User: The target is a pentapeptide repeat-containing protein from an unclassified Okeania: MADKSIKSGTSKASNFVTGSVGGNVTASINKLPDSSEPNKPGIKEALTQLQKAIEADSNLTQKYKEKALKQLQSLAEAGKNPQGNQEIAEKAIIFLKGLFTGIPKTAKLIEQWEKLLPAIASFFGFEN

The starting design is a 63-residue minibinder: SSKREELERKANRLIEKIDNADNLSEEELEELKDEIYDFGIEAAMYGLYPEFKERLQEAMERR

This is the structural model for those sequences.
């Protein structure tokens, strides 16, 4: 589908290249299974929305935006075997939970995180 | 002192820095943000995330 690299050409073109870290995240997410139910977003859709929310966030420093995206990539890679990679997935979720404590409660990223976390946790078999 | 007491002291220092952030330079603000992020990650790793989340977020919103 449409490549995200074109969106960086808007009026506020970033001085960072989301394509290097963001492209790796997108590739990892795209390897995950699609939802088997048309009215329920699956893990692929949930992680895609979280990636978009992290990339669009204006609160995180660049250093920690990159760290968040790397944890999201780990989470996406763990999703290839959710029962076997629960510890890896849990660590990534713990990192993101802790990091997002430092962001204002009104941020769109926090709204999306709170919305998406239950589906992500359920996919890995976590009780939340 | 325990890990909880250590994190409590860190949280109090961070909240104080946040309350006094009005005149920080851009670089100093970026450093403070990174300290806040590191604290949140550490607290979550030790299972103390819910205890400190609201206190930290309230301090940031007062800013």
């Amino acid at each position: 589908m449409a490549d995200k690299s074109i969106k960086s050409g808007t009026s506020k073109a970033s001085n960072f290249v989301t394509g290097s870290v963001g492209g790796n995240v997108t590739a990892s997410i795209n390897k995950l299974p699609d939802s088997s139910e048309p009215n329920k977003p699956g893990i692929k859709e949930a992680l895609t929305q979280l990636q978009k929310a992290i990339e669009a966030d204006s609160n995180l420093t660049q250093k920690y935006k990159e760290k968040a995206l790397k944890q999201l990539q780990s989470l996406a890679e763990a999703g290839k075997n959710p029962q076997g990679n629960q510890e890896i997935a849990e660590k990534a979720i713990i990192f993101l939970k802790g990091l997002f404590t430092g962001i204002p409660k009104t941020a769109k990223l926090i709204e999306q995180w709170e919305k998406l976390l239950p589906a992500i946790a359920s996919f890995f078999g976590f009780e939340n | 002192s325990s890990k909880r007491e250590e994190l409590e002291r860190k949280a109090n220092r961070l909240i104080e820095k946040i309350d006094n952030a009005d005149n920080l330079s851009e670089e100093e603000l970026e450093e403070l943000k990174d300290e806040i992020y590191d604290f949140g990650i550490e607290a979550a790793m030790y299972g103390l995330y819910p205890e400190f989340k609201e206190r930290l977020q309230e301090a940031m919103e007062r800013r």

Where do they meet?

Advisor: Binder helix 2 lies against target T61, Y64, F95 and L99, while helix 3 follows the target from K97 into the loop around K105. These structures, and every gain or loss in binding, come from computation rather than experiment.

User: The first round changes the binder's Y to H at position 49 and L to I at position 56. What happens?

Advisor: Predicted binding is stronger, making this the current lead. H49 gives up the tyrosine's contacts with target K97, G98 and T101, while I56 settles against target T101, where leucine had no stable contact. Isoleucine's branching may fit better, but either substitution could be responsible.

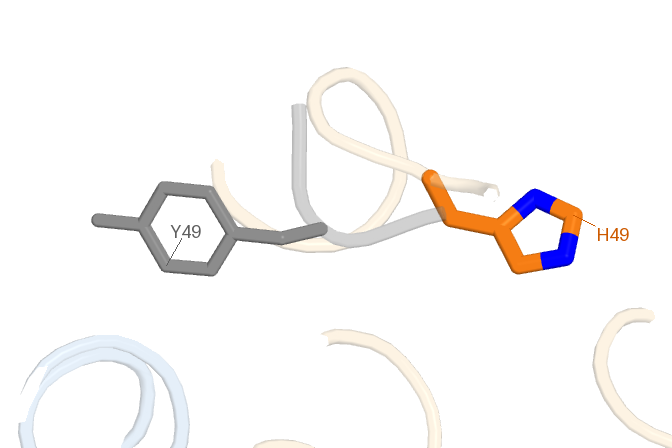
Y to H at position 49, old side chain gray and new orange, with no target residues (blue elsewhere) near enough to draw. In every panel, a dashed line is a polar contact in that particular model; the text follows the consensus of the predictions, so the two can differ.

User: What about E to D at position 26 and I to L at position 56?

Advisor: Predicted binding hardly changes, so the lead stays. Position 26 loses a glancing contact with target K4, and position 56 leaves target T101. Neither contact seems essential.

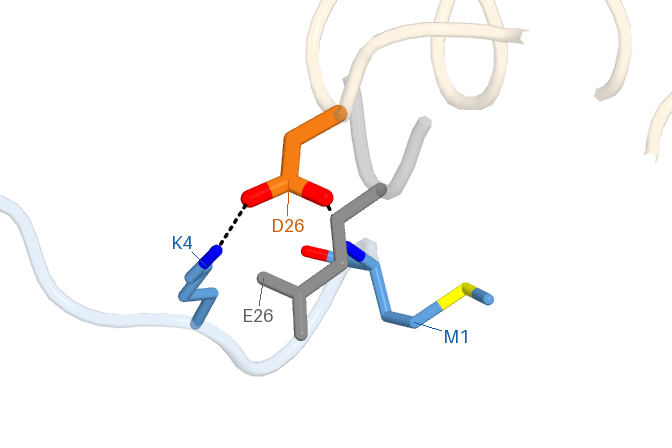
E to D at position 26, with target M1 and K4.

User: And D to F at position 38 with Q to D at position 57?

Advisor: Predicted binding is far weaker, and the variant cannot be placed reliably. In the lead, D38 hydrogen-bonds to target Y64 and Q57 to the backbone of target T101. Phenylalanine cannot make the first bond, and aspartate may be too short for the second.

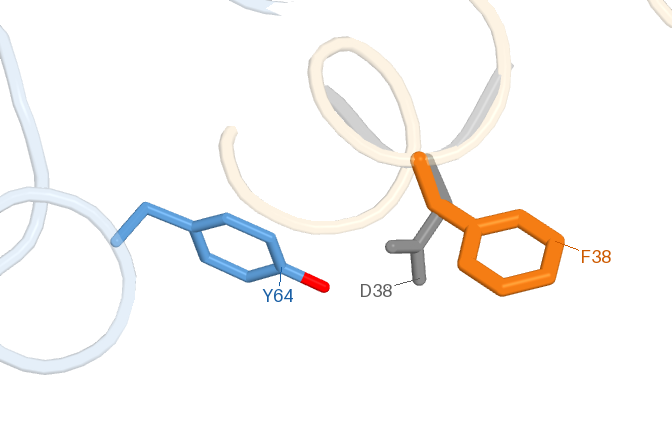
D to F at position 38, overlaid on the lead's pose beside target Y64.

User: Suppose it is D to Y at position 38, plus E to Y at position 61?

Advisor: That pair weakens predicted binding. Y38 only grazes target Y64, losing aspartate's hydrogen bond, and Y61 loses a faint contact with target K105. A small hydrogen-bond acceptor may suit position 38 better than a ring.

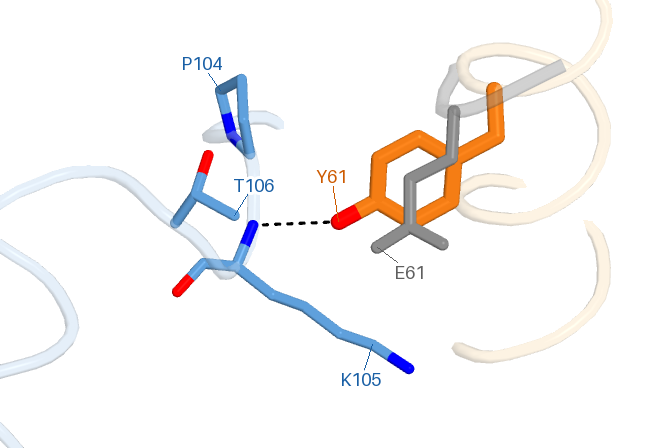
E to Y at position 61, with target P104, K105 and T106.

User: How do E to Y at position 26 and M to W at position 60 fare?

Advisor: Binding is predicted to be stronger, and both carry forward. Methionine rested against target G102, whereas tryptophan hydrogen-bonds to that backbone and covers target P104, as suits a broad ring with an NH donor. Y26 makes no lasting contact, so W60 is the likelier cause, though the binder also shifts position.

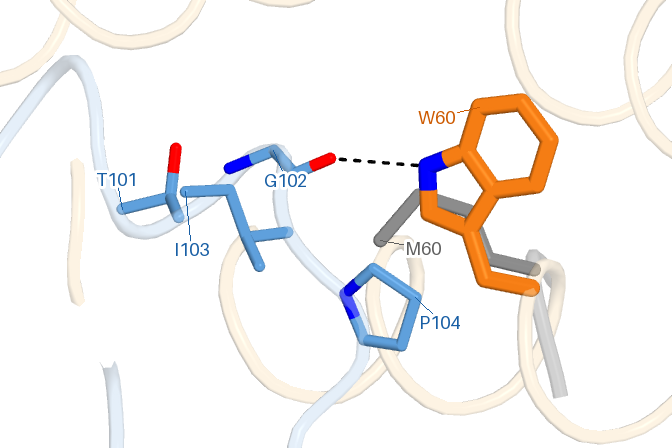
M to W at position 60, with target T101 through P104.

User: What follows from D to V at position 34 and K to N at position 53?

Advisor: Much weaker predicted binding. Valine still touches target Y64 but cannot keep aspartate's hydrogen bond to target T61, and the shorter N53 scarcely reaches target T101, where lysine rested. New hydrogen bonds from binder H49 apparently do not compensate.

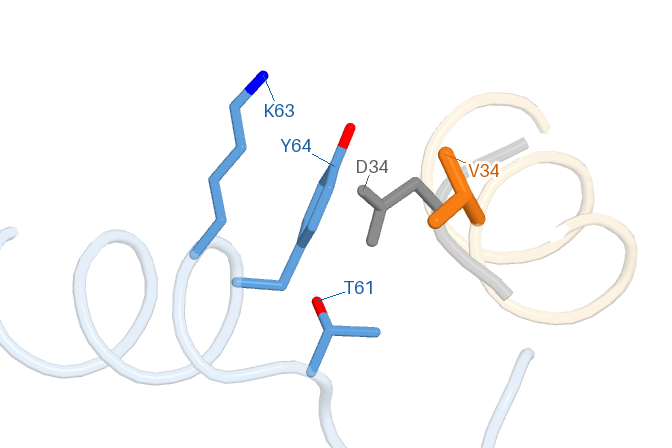
D to V at position 34, with target T61, K63 and Y64.

User: And I to S at position 36 with E to A at position 61?

Advisor: Predicted binding strengthens, and this becomes the current lead. Where isoleucine leaned on target G102, serine hydrogen-bonds to its backbone, which glycine leaves accessible. A61 only brushes the loop where glutamate lay against target K105. Binder Y37 also gains a backbone hydrogen bond to target T61 and contact with target I103, although some other helix 2 contacts disappear. Smaller side chains may let the binder settle differently.

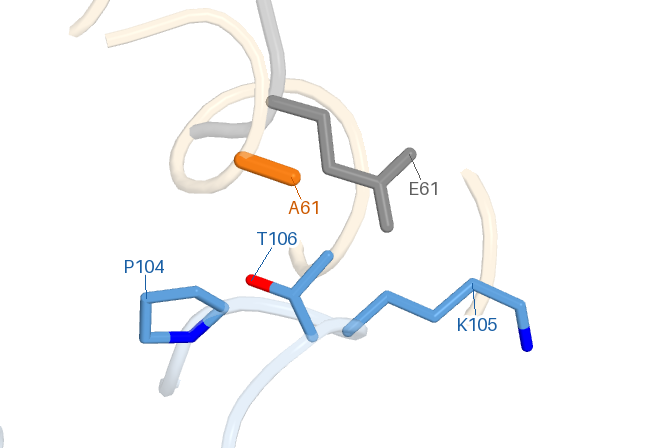
E to A at position 61, with target P104, K105 and T106.

User: What about Q to Y at position 57 and A to R at position 61?

Advisor: Predicted binding becomes far weaker. Tyrosine lies along target I103 to K105 but loses glutamine's hydrogen bond to the backbone of target F100, and R61 finds no steady partner. Binder S36 and Y37 each lose a backbone bond too, suggesting that the added bulk disturbs the fit.

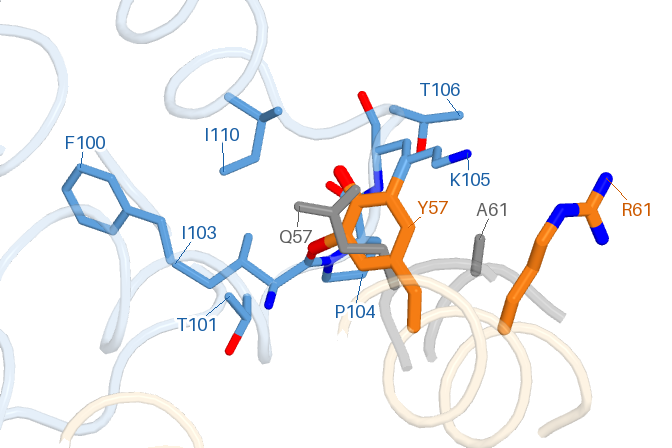
Q to Y at position 57 and A to R at position 61, with target F100, T101 and I103 through T106.

User: Next is S to I at position 36 and W to M at position 60.

Advisor: Restoring these starting residues gives weaker predicted binding. Both hydrogen bonds to the backbone of target G102 vanish, and methionine touches that glycine without covering target I103 and P104. This round cannot separate the two effects.

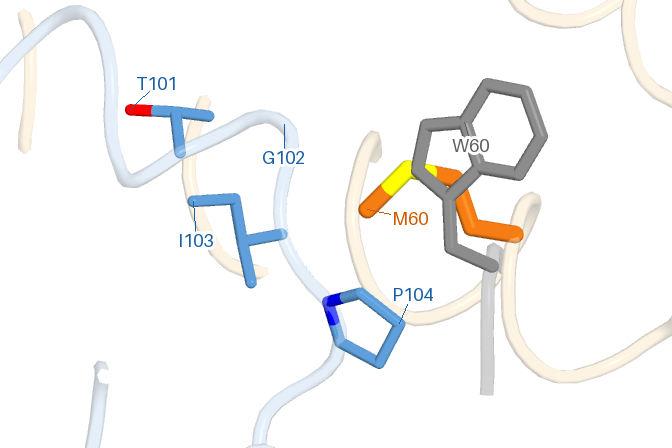
W to M at position 60, with target T101 through P104.

User: How about K to H at position 53 and W to E at position 60?

Advisor: Binding is predicted to be much weaker. Histidine retains lysine's contact with target T101, but E60 loses tryptophan's whole hold on target G102 to P104. A charged side chain probably suits this nonpolar patch poorly.

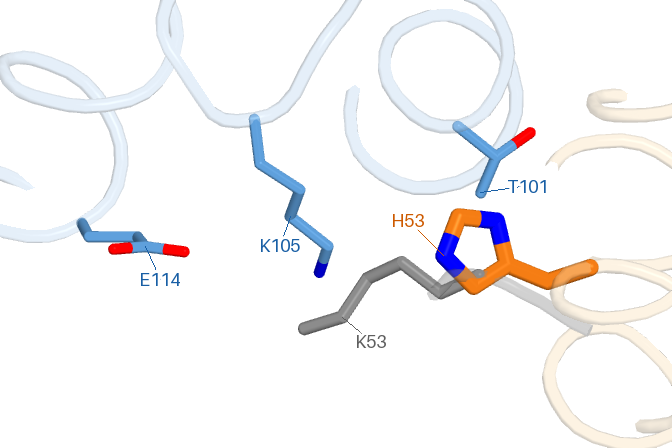
K to H at position 53, with target T101, K105 and E114.

User: And S to L at position 36 with H to R at position 49?

Advisor: Predicted binding is weaker. Arginine keeps histidine's contact with target K97 and adds hydrogen bonds to that backbone and target T101. Leucine, however, cannot replace serine's bond to target G102, which may outweigh those gains.

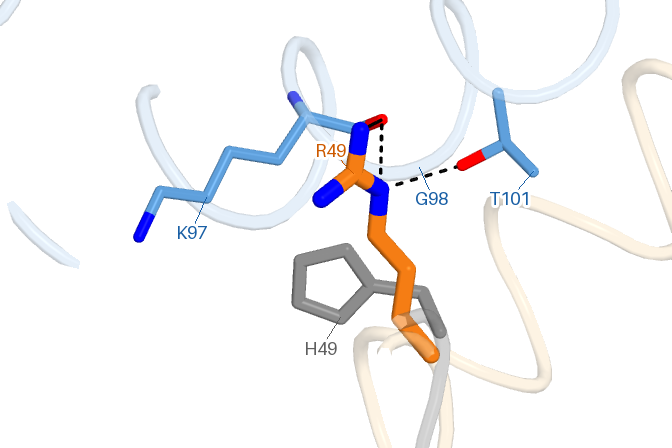
H to R at position 49, with target K97, G98 and T101.

User: What do E to L at position 54 and I to K at position 56 do?

Advisor: They weaken predicted binding sharply. Leucine loses glutamate's salt bridge to target K105. K56 still meets target T101 but brings a charge where isoleucine was nonpolar, which may be costly.

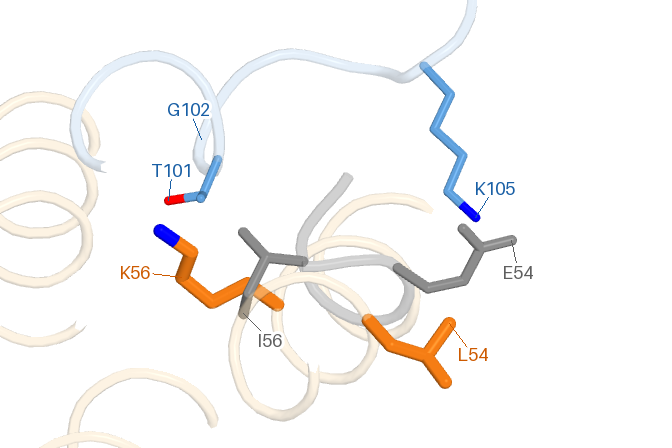
E to L at position 54 and I to K at position 56, with target T101, G102 and K105.

User: Then E to A at position 30 and G to A at position 40?

Advisor: Predicted binding is far weaker, with no dependable model of the complex. In the lead, E30 rests on target T61 and G40 skims target G98 and T101. Even a methyl group may crowd that gap, though neither substitution is tested alone.

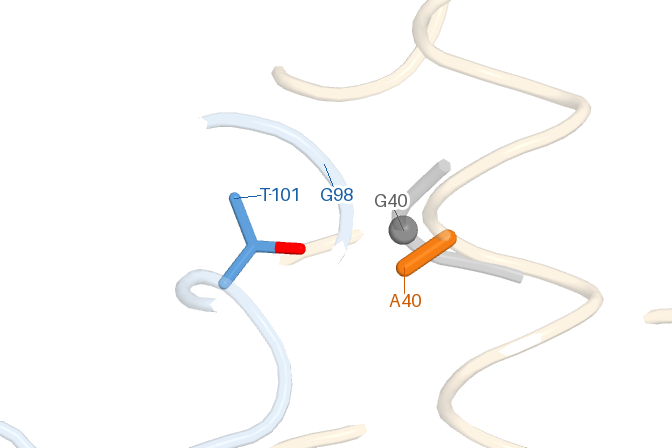
G to A at position 40, with target G98 and T101.

User: What about E to D at position 30 and E to K at position 54?

Advisor: Predicted binding is about the same, and the lead stands. D30 preserves the contact with target T61, while K54 loses the salt bridge to target K105. That bridge thus looks dispensable, pointing to K56 as the likelier problem when it was paired with L54.

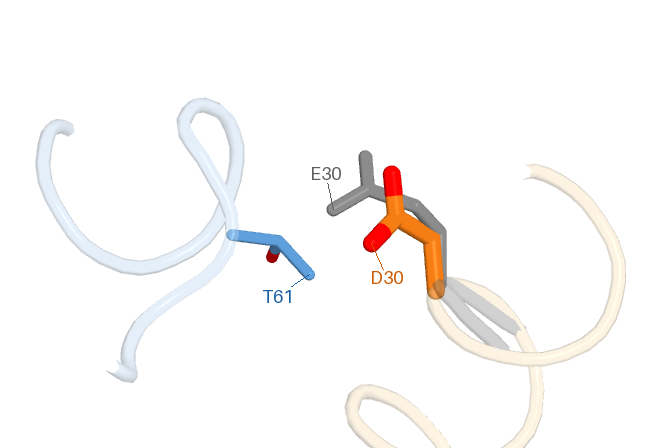
E to D at position 30, with target T61.

User: And D to I at position 34 with Q to I at position 57?

Advisor: The result is much weaker predicted binding, and the binder's placement is uncertain. Isoleucine side chains cannot reproduce the hydrogen bonds from D34 to target T61 or from Q57 to the backbone of target F100, a plausible cause.

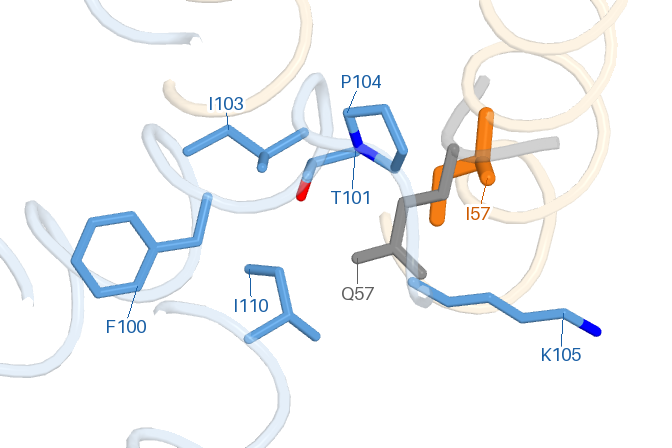
Q to I at position 57, with target F100, T101, K105 and their neighbours.

User: How do Q to W at position 57 and W to I at position 60 compare?

Advisor: Predicted binding comes out weaker. W57 keeps the backbone bond to target F100 and adds others to target T101 and I103. I60 still covers target I103 and P104, but positions 60 and 36 both lose their bonds to target G102, perhaps cancelling the benefit.

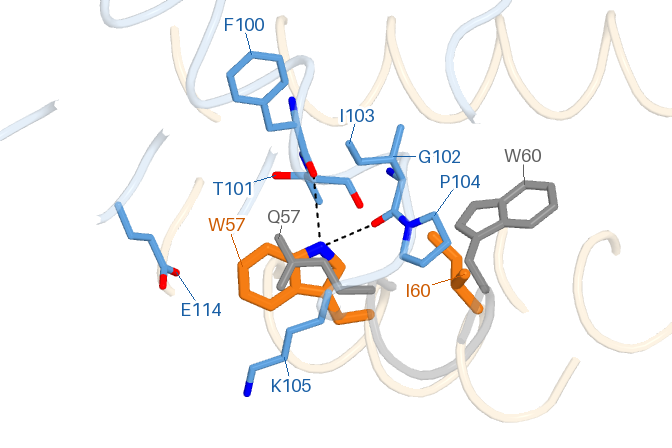
Q to W at position 57 and W to I at position 60, with target F100 through K105 and E114.

User: What about I to L at position 56 and W to M at position 60?

Advisor: Predicted binding is essentially unchanged, so neither is kept. L56 touches target G102 as well as T101. M60 loses tryptophan's hydrogen bond but stays against target I103 and P104. This hints that losing S36 mattered more when M60 came with I36.

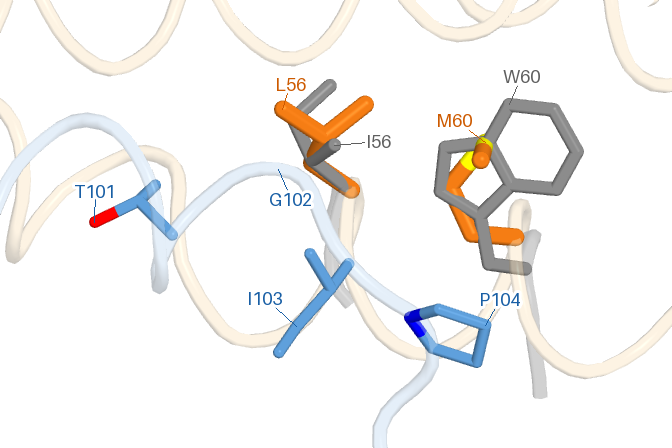
I to L at position 56 and W to M at position 60, with target T101 through P104.

User: Which design is best overall?

Advisor: The lead from round seven, with far stronger predicted binding than the start. It carries Y26, S36, H49, I56, W60 and A61: SSKREELERKANRLIEKIDNADNLSYEELEELKDESYDFGIEAAMYGLHPEFKERIQEAWARR

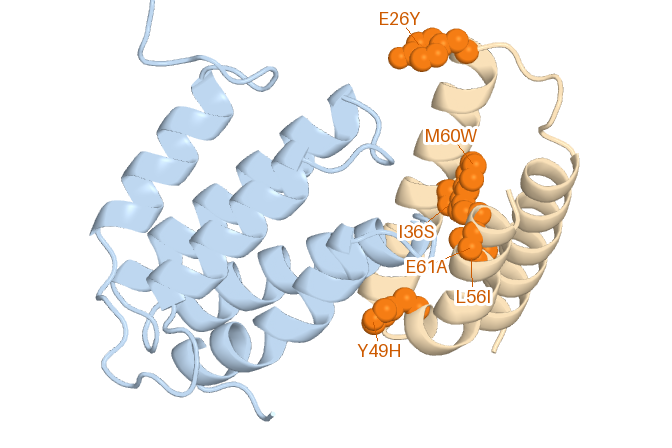
The final complex, target pale blue and binder pale orange, with substituted side chains as orange spheres.

User: What does this target want from a binder?

Advisor: The predictions favor nonpolar packing bordered by hydrogen bonds. On binder helix 2, Y37 and I41 cover the surface around target L99, though neither is varied. Short polar side chains appear to suit the flanks: D34 for target T61, D38 for target Y64 and S36 for the backbone of target G102. On helix 3, the favored pattern is isoleucine or leucine at 56 and lysine at 53 against target T101, glutamine at 57 reaching the target backbone, and tryptophan or possibly methionine at 60 over target I103 and P104.

Because substitutions come in pairs, the cautions are inferences: avoid nonpolar replacements at 34 and 36, rings at 38 and 57, charges at 56 and 60, and probably anything larger than glycine at 40.